# Side-chain recognition between a minibinder and an HD domain-containing protein

The target is an HD domain-containing protein from Bacteroidota, possibly a single domain of it, and the starting design is a 71-residue minibinder.

Starting design: MNEYGYSDEQIALIRDYAAEDGVDAEELARLAEPVMTYYRAFKAKNPDFDEEYSDEDMKSEILEDTLEKFR

Target: MNDLILERAITEVLQPETELEKKLMEDPEFRKGLMWGKPRRGHPEGEVYKHIREVLDNIDQLNTSEEQRQQLRLIAFVHDTFKHIEDRSHPRNWNLHHSKIARRFMENWTDDEVVLDIIEMHDDVYHIWRFFHLYHNVEKGERRKARFLERIGDNLQLYALFFRCDTLTGDKDQRPLKWFEETML

In silico complex, binder last:
Amino acid sequence: MNDLILERAITEVLQPETELEKKLMEDPEFRKGLMWGKPRRGHPEGEVYKHIREVLDNIDQLNTSEEQRQQLRLIAFVHDTFKHIEDRSHPRNWNLHHSKIARRFMENWTDDEVVLDIIEMHDDVYHIWRFFHLYHNVEKGERRKARFLERIGDNLQLYALFFRCDTLTGDKDQRPLKWFEETML
Amino acid sequence: MNEYGYSDEQIALIRDYAAEDGVDAEELARLAEPVMTYYRAFKAKNPDFDEEYSDEDMKSEILEDTLEKFR
Repeated sequence: MNDLILERAITEVLQPETELEKKLMEDPEFRKGLMWGKPRRGHPEGEVYKHIREVLDNIDQLNTSEEQRQQLRLIAFVHDTFKHIEDRSHPRNWNLHHSKIARRFMENWTDDEVVLDIIEMHDDVYHIWRFFHLYHNVEKGERRKARFLERIGDNLQLYALFFRCDTLTGDKDQRPLKWFEETML
Repeated sequence: MNEYGYSDEQIALIRDYAAEDGVDAEELARLAEPVMTYYRAFKAKNPDFDEEYSDEDMKSEILEDTLEKFR
């Protein structure tokens, strides 16, 4: 009973549109991920599904093709939904970062490599920004940037739309987005 | 290590990283110090900075990056 009440509440917030979106919301592990999270800096909304709603609202403000809109929505549903099981040890095992877990999960649901790559790489720009601006490690920042640009290739513009929609949420610091849009686009 | 202004918690973290990699803890502390100082100054000047990753995550990343100099 409580699970059914929560499922309806999350469905009312997220308003899935495609069959794939609806099926994802039925997956038990995916649902656990949607409910994870507490209010914190960058995420005053708390739970992952509330963050996803904010991203989806931002996507609806874009002027994209319907194909691009569906790709962006799918990325939004999945990108943070495995934070509940990512490795938080020190040193970290980065193969167990939530973006990599999310990519591996979604390989069972779609073969769209554009969606899969953007899910996997969605934190990369923030990581690069930290090397340049928090750690003052320009050499590593440049190396990471070159690798990112080579891998994202022709999908950079779609990535940039997602990164904008994801960053314009909660009370997130806007400096990484501004930097990315000024230096890589 | 105290001459670099590290807290007791930071000294313990440095020793743990140094021990795991089999490197000299004092040398790791010395090589990491400029980056740690920059990061600390940044945080002091940016009290509203978004902390998607914890302060400990970021310090650990600095130490991992510094350890690449021993490899």

The binder's second and third helices gather around target Leu134 and Tyr135, using Val35, Tyr38, Phe42, Met58 and Ile62. The intervening loop adds Phe49 and Tyr53, while Tyr17 of helix 1 meets target Pro91. Along helix 3, acidic side chains pair with target Arg88, Arg130, Lys140 and Arg143.

All structures and effects on binding are computed, not measured. Each design is made from and compared with the template, the best design so far, and all mutations are in the binder.

1. The predicted effect of p.Glu61Asp is negative. In helix 3, the glutamate forms a salt bridge with target Arg130, hydrogen-bonds to Tyr135 and lies against Phe131. The variant cannot be placed reliably; aspartate keeps the charge but may lack the reach.

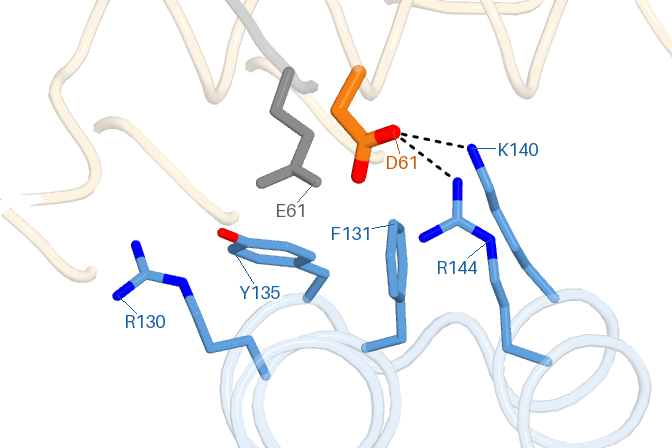
The p.Glu61Asp site, with the old side chain gray, the new one orange and target residues, including Arg130, Phe131 and Tyr135, blue. Here and below, any dashes link polar atoms that lie close in one sampled model; the text counts only contacts that most of the models share.

2. For p.Val35Ser, the predicted effect is strongly positive. Serine in helix 2 keeps valine's contact with target Tyr135 and adds a hydrogen bond to its backbone, while binder Tyr39 gains a main-chain hydrogen bond with target Leu134. A side chain with some polarity may suit this spot better. This design becomes the template.

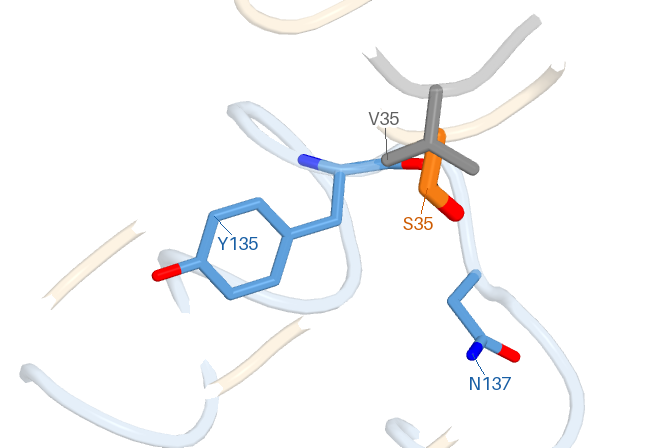
Mutation p.Val35Ser beside target Tyr135 and Asn137.

3. Mutation p.Phe42Met has a strongly negative predicted effect. The helix 2 phenylalanine rests against target Leu134 and Arg175, and with methionine no dependable binding mode emerges. A flexible chain probably cannot replace the ring's broad, rigid face.

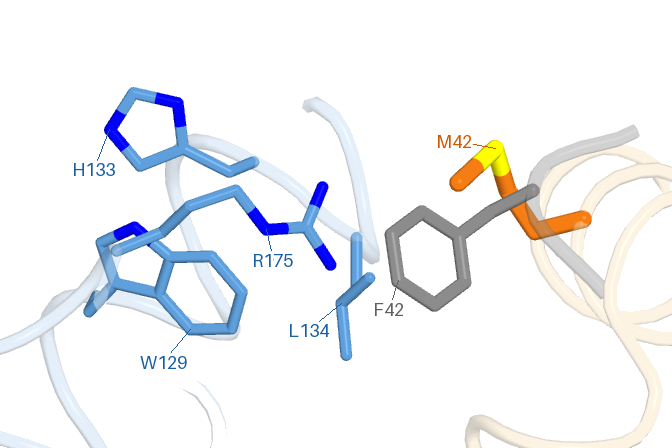
Mutation p.Phe42Met with target Trp129, Leu134 and Arg175.

4. With p.Phe49Ser, the predicted effect is strongly negative. This loop phenylalanine nestles among target Tyr126, Trp129, Leu134 and Asp173. Small, polar serine presumably leaves that largely hydrophobic surface uncovered, although the variant's placement is uncertain.

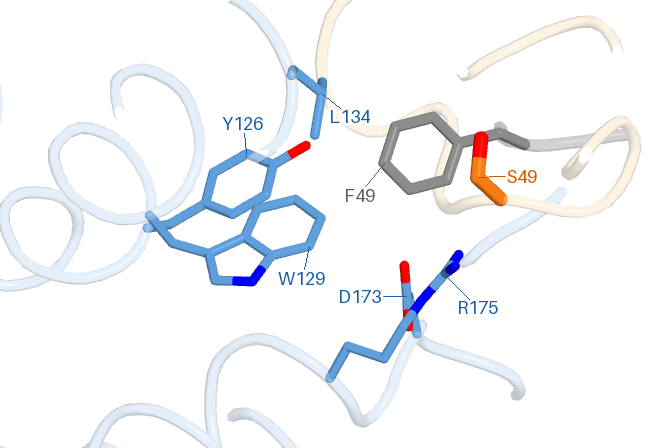
Mutation p.Phe49Ser among target Tyr126, Trp129, Leu134 and Asp173.

5. The predicted effect of p.Asp16Arg is positive. Aspartate in helix 1 has no lasting target contact, whereas the longer arginine hydrogen-bonds to the backbone of target His90, plausibly securing that loop. Binder Glu51 and Glu64 also gain contact with target Arg41 and Trp94, respectively. The mutation is retained.

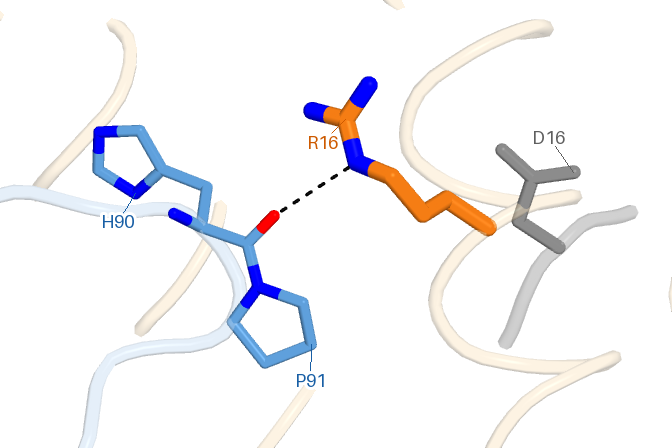
Mutation p.Asp16Arg near target His90 and Pro91.

6. Together, p.Glu51Gly + p.Asp65Ala have a positive predicted effect. The loop glutamate's packing and hydrogen bond with target Arg41 give way to a glancing contact. In helix 3, alanine stays against target Phe131 and Lys140 but forfeits aspartate's salt bridge to Lys140 and hydrogen bond to Asn137. Those polar bonds may not repay the cost of stripping water from the carboxylates. Neither mutation can be credited alone, and both enter the template.

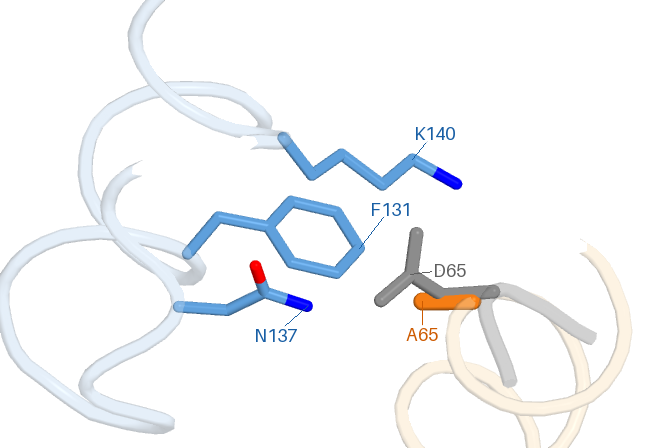
Mutation p.Asp65Ala with target Phe131, Asn137 and Lys140.

7. For p.Glu56Asn, the predicted effect is neutral. The helix 3 glutamate leans on target His90, which asparagine only grazes, while binder Glu52 gains packing with target Lys83. The charge and contact at position 56 seem dispensable. The template is unchanged.

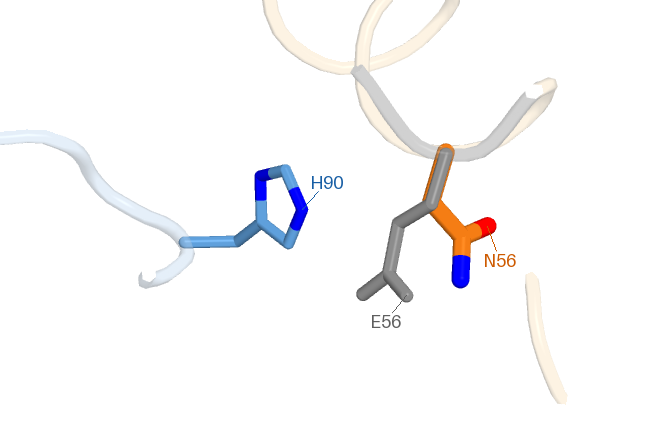
Mutation p.Glu56Asn beside target His90.

8. Mutation p.Tyr38Lys gives a strongly negative predicted effect. From helix 2, tyrosine covers target Leu134, Tyr135 and His136. The lysine variant has no trustworthy placement, and a charge is probably unwelcome against this fairly nonpolar patch.

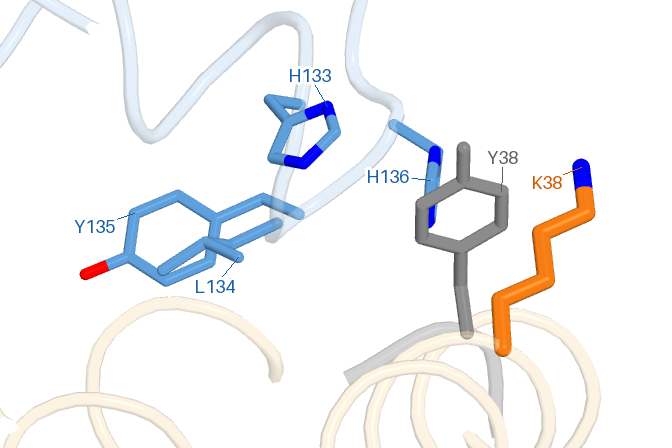
Mutation p.Tyr38Lys with target Leu134, Tyr135 and His136.

9. The predicted effect of p.Leu13Tyr + p.Asp57Thr is negative. In helix 1, tyrosine meets target Pro91, where leucine only brushed His90. In helix 3, threonine lies against target Arg92 and Trp94 but loses aspartate's salt bridge to Arg92 and hydrogen bond to His90. Binder Ser60 also loses its bond to that histidine. These polar losses may outweigh the new packing, though the mutations are not tested separately.

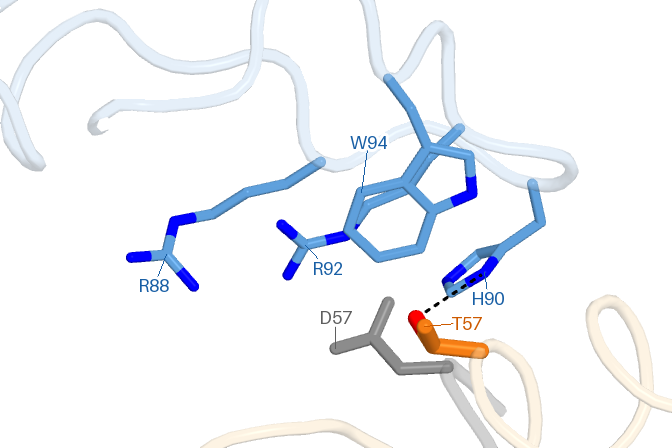
Mutation p.Asp57Thr among target Arg88, His90, Arg92 and Trp94.

10. With p.Tyr38Ile, the predicted effect is negligible. Isoleucine retains contact with target His136 while giving up Leu134 and Tyr135. An uncharged, hydrophobic side chain apparently suffices, even without a ring. The template keeps tyrosine.

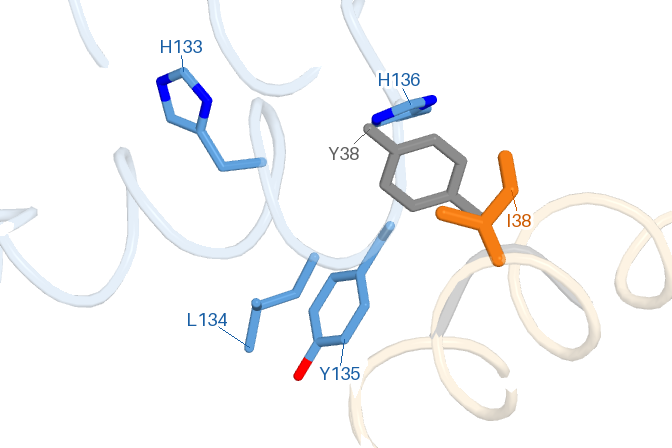
Mutation p.Tyr38Ile alongside target His133 to His136.

11. The pair p.Gly51Gln + p.Glu61Phe has a strongly negative predicted effect. The binder docks differently: Gln51 finds no stable partner, and Phe61 meets target Arg40 in place of glutamate's partners His127, Arg130 and Tyr135. Loss of the glutamate's polar bonds is a likely cause, but the loop mutation may contribute.

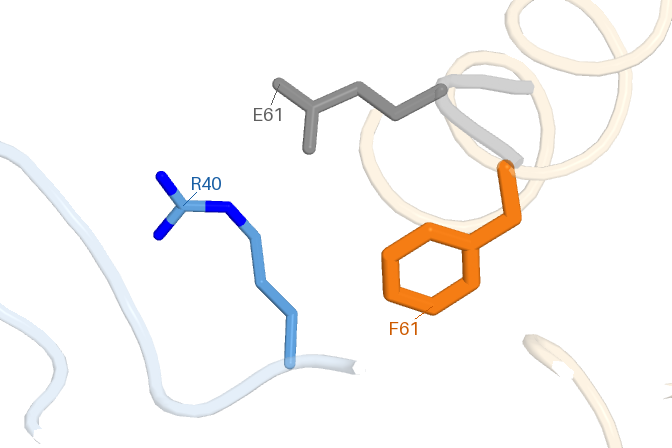
Mutation p.Glu61Phe near target Arg40, with the old binder superposed on the new pose.

12. For p.Glu61His, the predicted effect is strongly negative, and the complex is not modelled with confidence. Histidine can form hydrogen bonds but offers target Arg130 no negative charge, which suggests that polarity alone cannot replace glutamate.

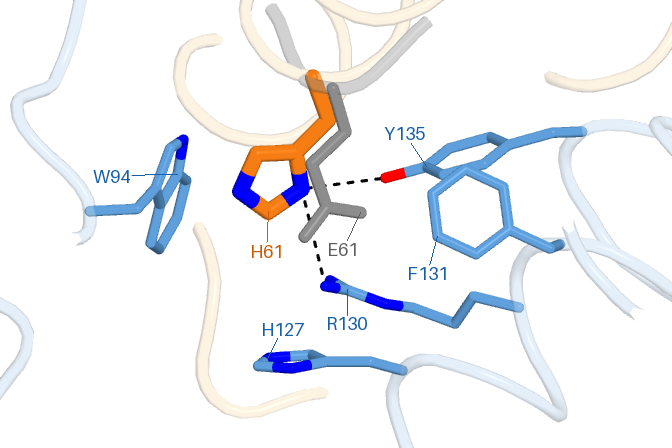
Mutation p.Glu61His with target His127, Arg130 and Tyr135.

13. The predicted effect of p.Tyr38Arg is strongly negative. No reliable arrangement replaces tyrosine's fit against target Leu134, Tyr135 and His136. As with lysine, positive charge is the probable difficulty, since uncharged isoleucine is tolerated.

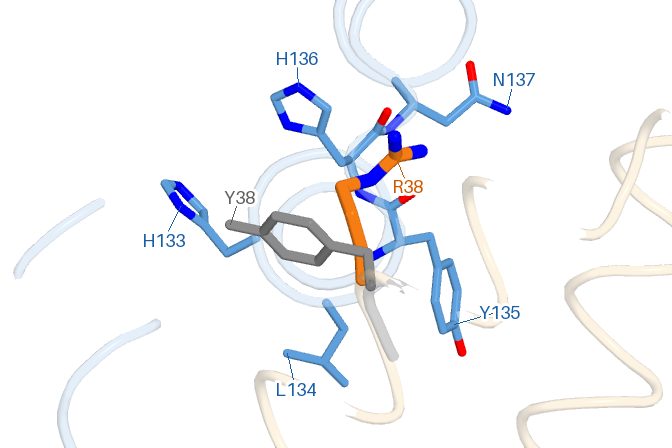
Mutation p.Tyr38Arg by target His133 to Asn137, with the variant superposed on the earlier pose.

14. Mutation p.Gln10Glu has a positive predicted effect. Neither side chain at this helix 1 position holds a target contact, so local contacts do not explain the result. Further along the helix, Tyr17 gains contact with target His90 and Glu20 with target Pro91, which may reflect an indirect adjustment. The mutation joins the template.

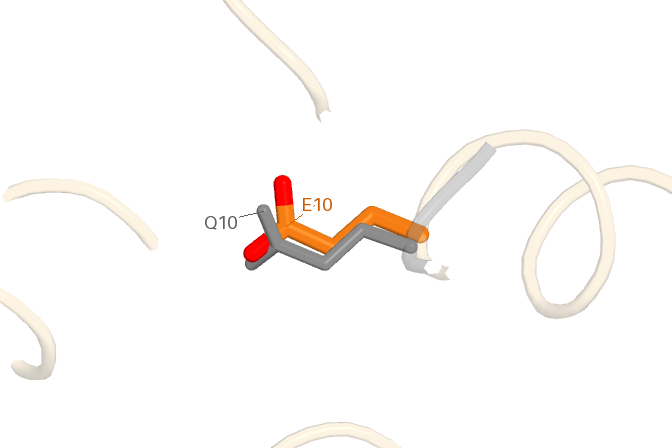
Mutation p.Gln10Glu, with no target residue near enough to show.

15. For p.Asp57Leu + p.Glu61Tyr, the predicted effect is strongly negative. In the template, Asp57 pairs with target Arg88 and Arg92 and hydrogen-bonds to His90, while binder Glu61 engages target Arg130 and Tyr135. The variant's position is uncertain. Removing both carboxylates probably leaves the arginines uncompensated, though each mutation's share is unknown.

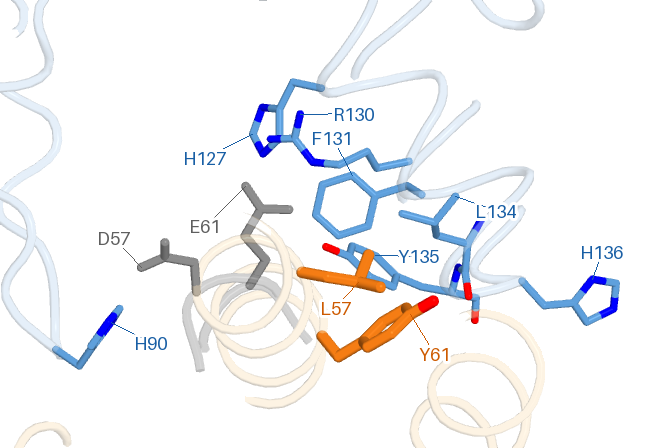
Mutations p.Asp57Leu + p.Glu61Tyr near target His90, Arg130 and Tyr135, with the variant superposed on the earlier pose.

16. With p.Ser35Tyr, the predicted effect is neutral. Tyrosine gives up serine's hydrogen bond to the backbone of target Tyr135 but spreads across Tyr135, His136 and Asn137. Broader packing may offset both that loss and some lost contacts in the binder's loop. Serine stays in the template.

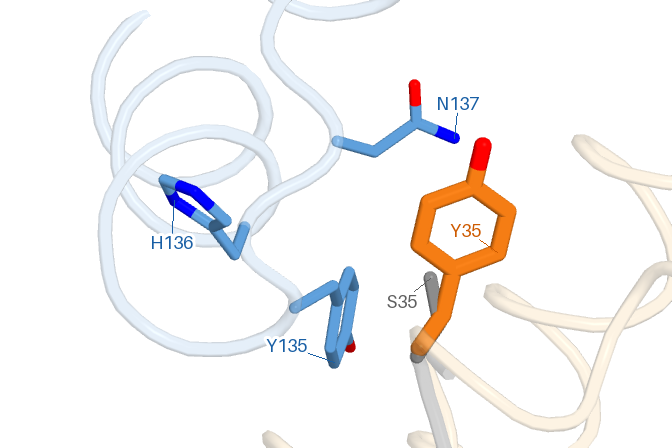
Mutation p.Ser35Tyr beside target Tyr135, His136 and Asn137.

17. Mutation p.Tyr38Trp has no appreciable predicted effect. Tryptophan preserves the contacts with target Leu134, Tyr135 and His136 and adds a hydrogen bond to the backbone of His133. Nonpolar contact seems to matter more than the extra bond, and the template is unchanged.

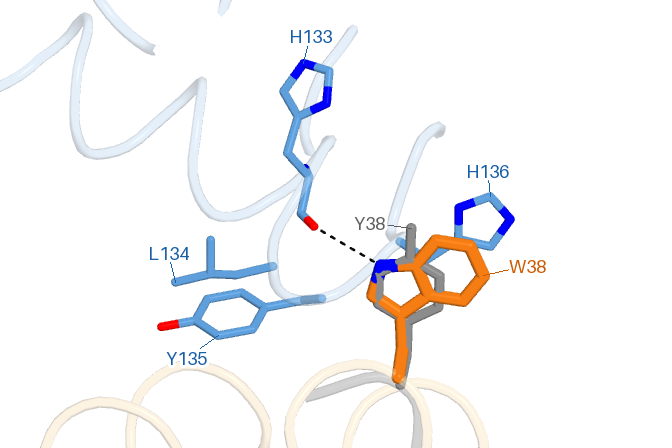
Mutation p.Tyr38Trp with target His133 to His136.

18. The predicted effect of p.Asp50Trp is negative. The loop aspartate hydrogen-bonds to target Tyr126, whereas tryptophan lies against target Arg41, with which binder Asp48 loses its packing. Other contacts come and go, suggesting that the bulky ring disturbs the fit. Aspartate is kept.

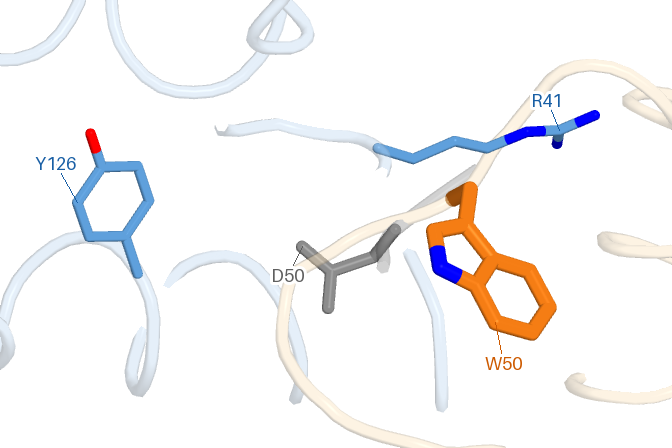
Mutation p.Asp50Trp with target Arg41 and Tyr126.

The best overall is design 14, which carries p.Gln10Glu + p.Asp16Arg + p.Val35Ser + p.Glu51Gly + p.Asp65Ala. Relative to the start, the combined predicted effect is strongly positive, and the interface is modelled with confidence.

Final design: MNEYGYSDEEIALIRRYAAEDGVDAEELARLAEPSMTYYRAFKAKNPDFDGEYSDEDMKSEILEATLEKFR

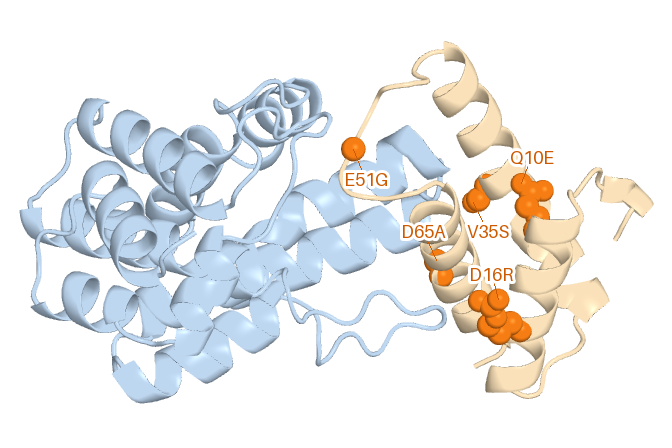
The final complex, with the target pale blue, the binder pale orange and side chains that differ from the start as orange spheres.

Against this target, the predictions favor a hydrophobic center flanked by well-placed acids. Around target Leu134, they prefer phenylalanine at binder positions 42 and 49, and an uncharged, hydrophobic residue at 38, whether tyrosine, isoleucine or tryptophan. Binder Glu61 supplies the charge and reach for target Arg130 and Tyr135, and binder Asp50 suits target Tyr126. Binder Asp57 appears to suit target Arg88, His90 and Arg92, although it is varied only in pairs.

Elsewhere on the binder, the predictions favor serine or tyrosine at 35, arginine at 16, glutamate at 10, and Gly51 together with Ala65. They disfavor positive charge at 38, methionine at 42, serine at 49, tryptophan at 50, and shortening or neutralizing the acid at 61.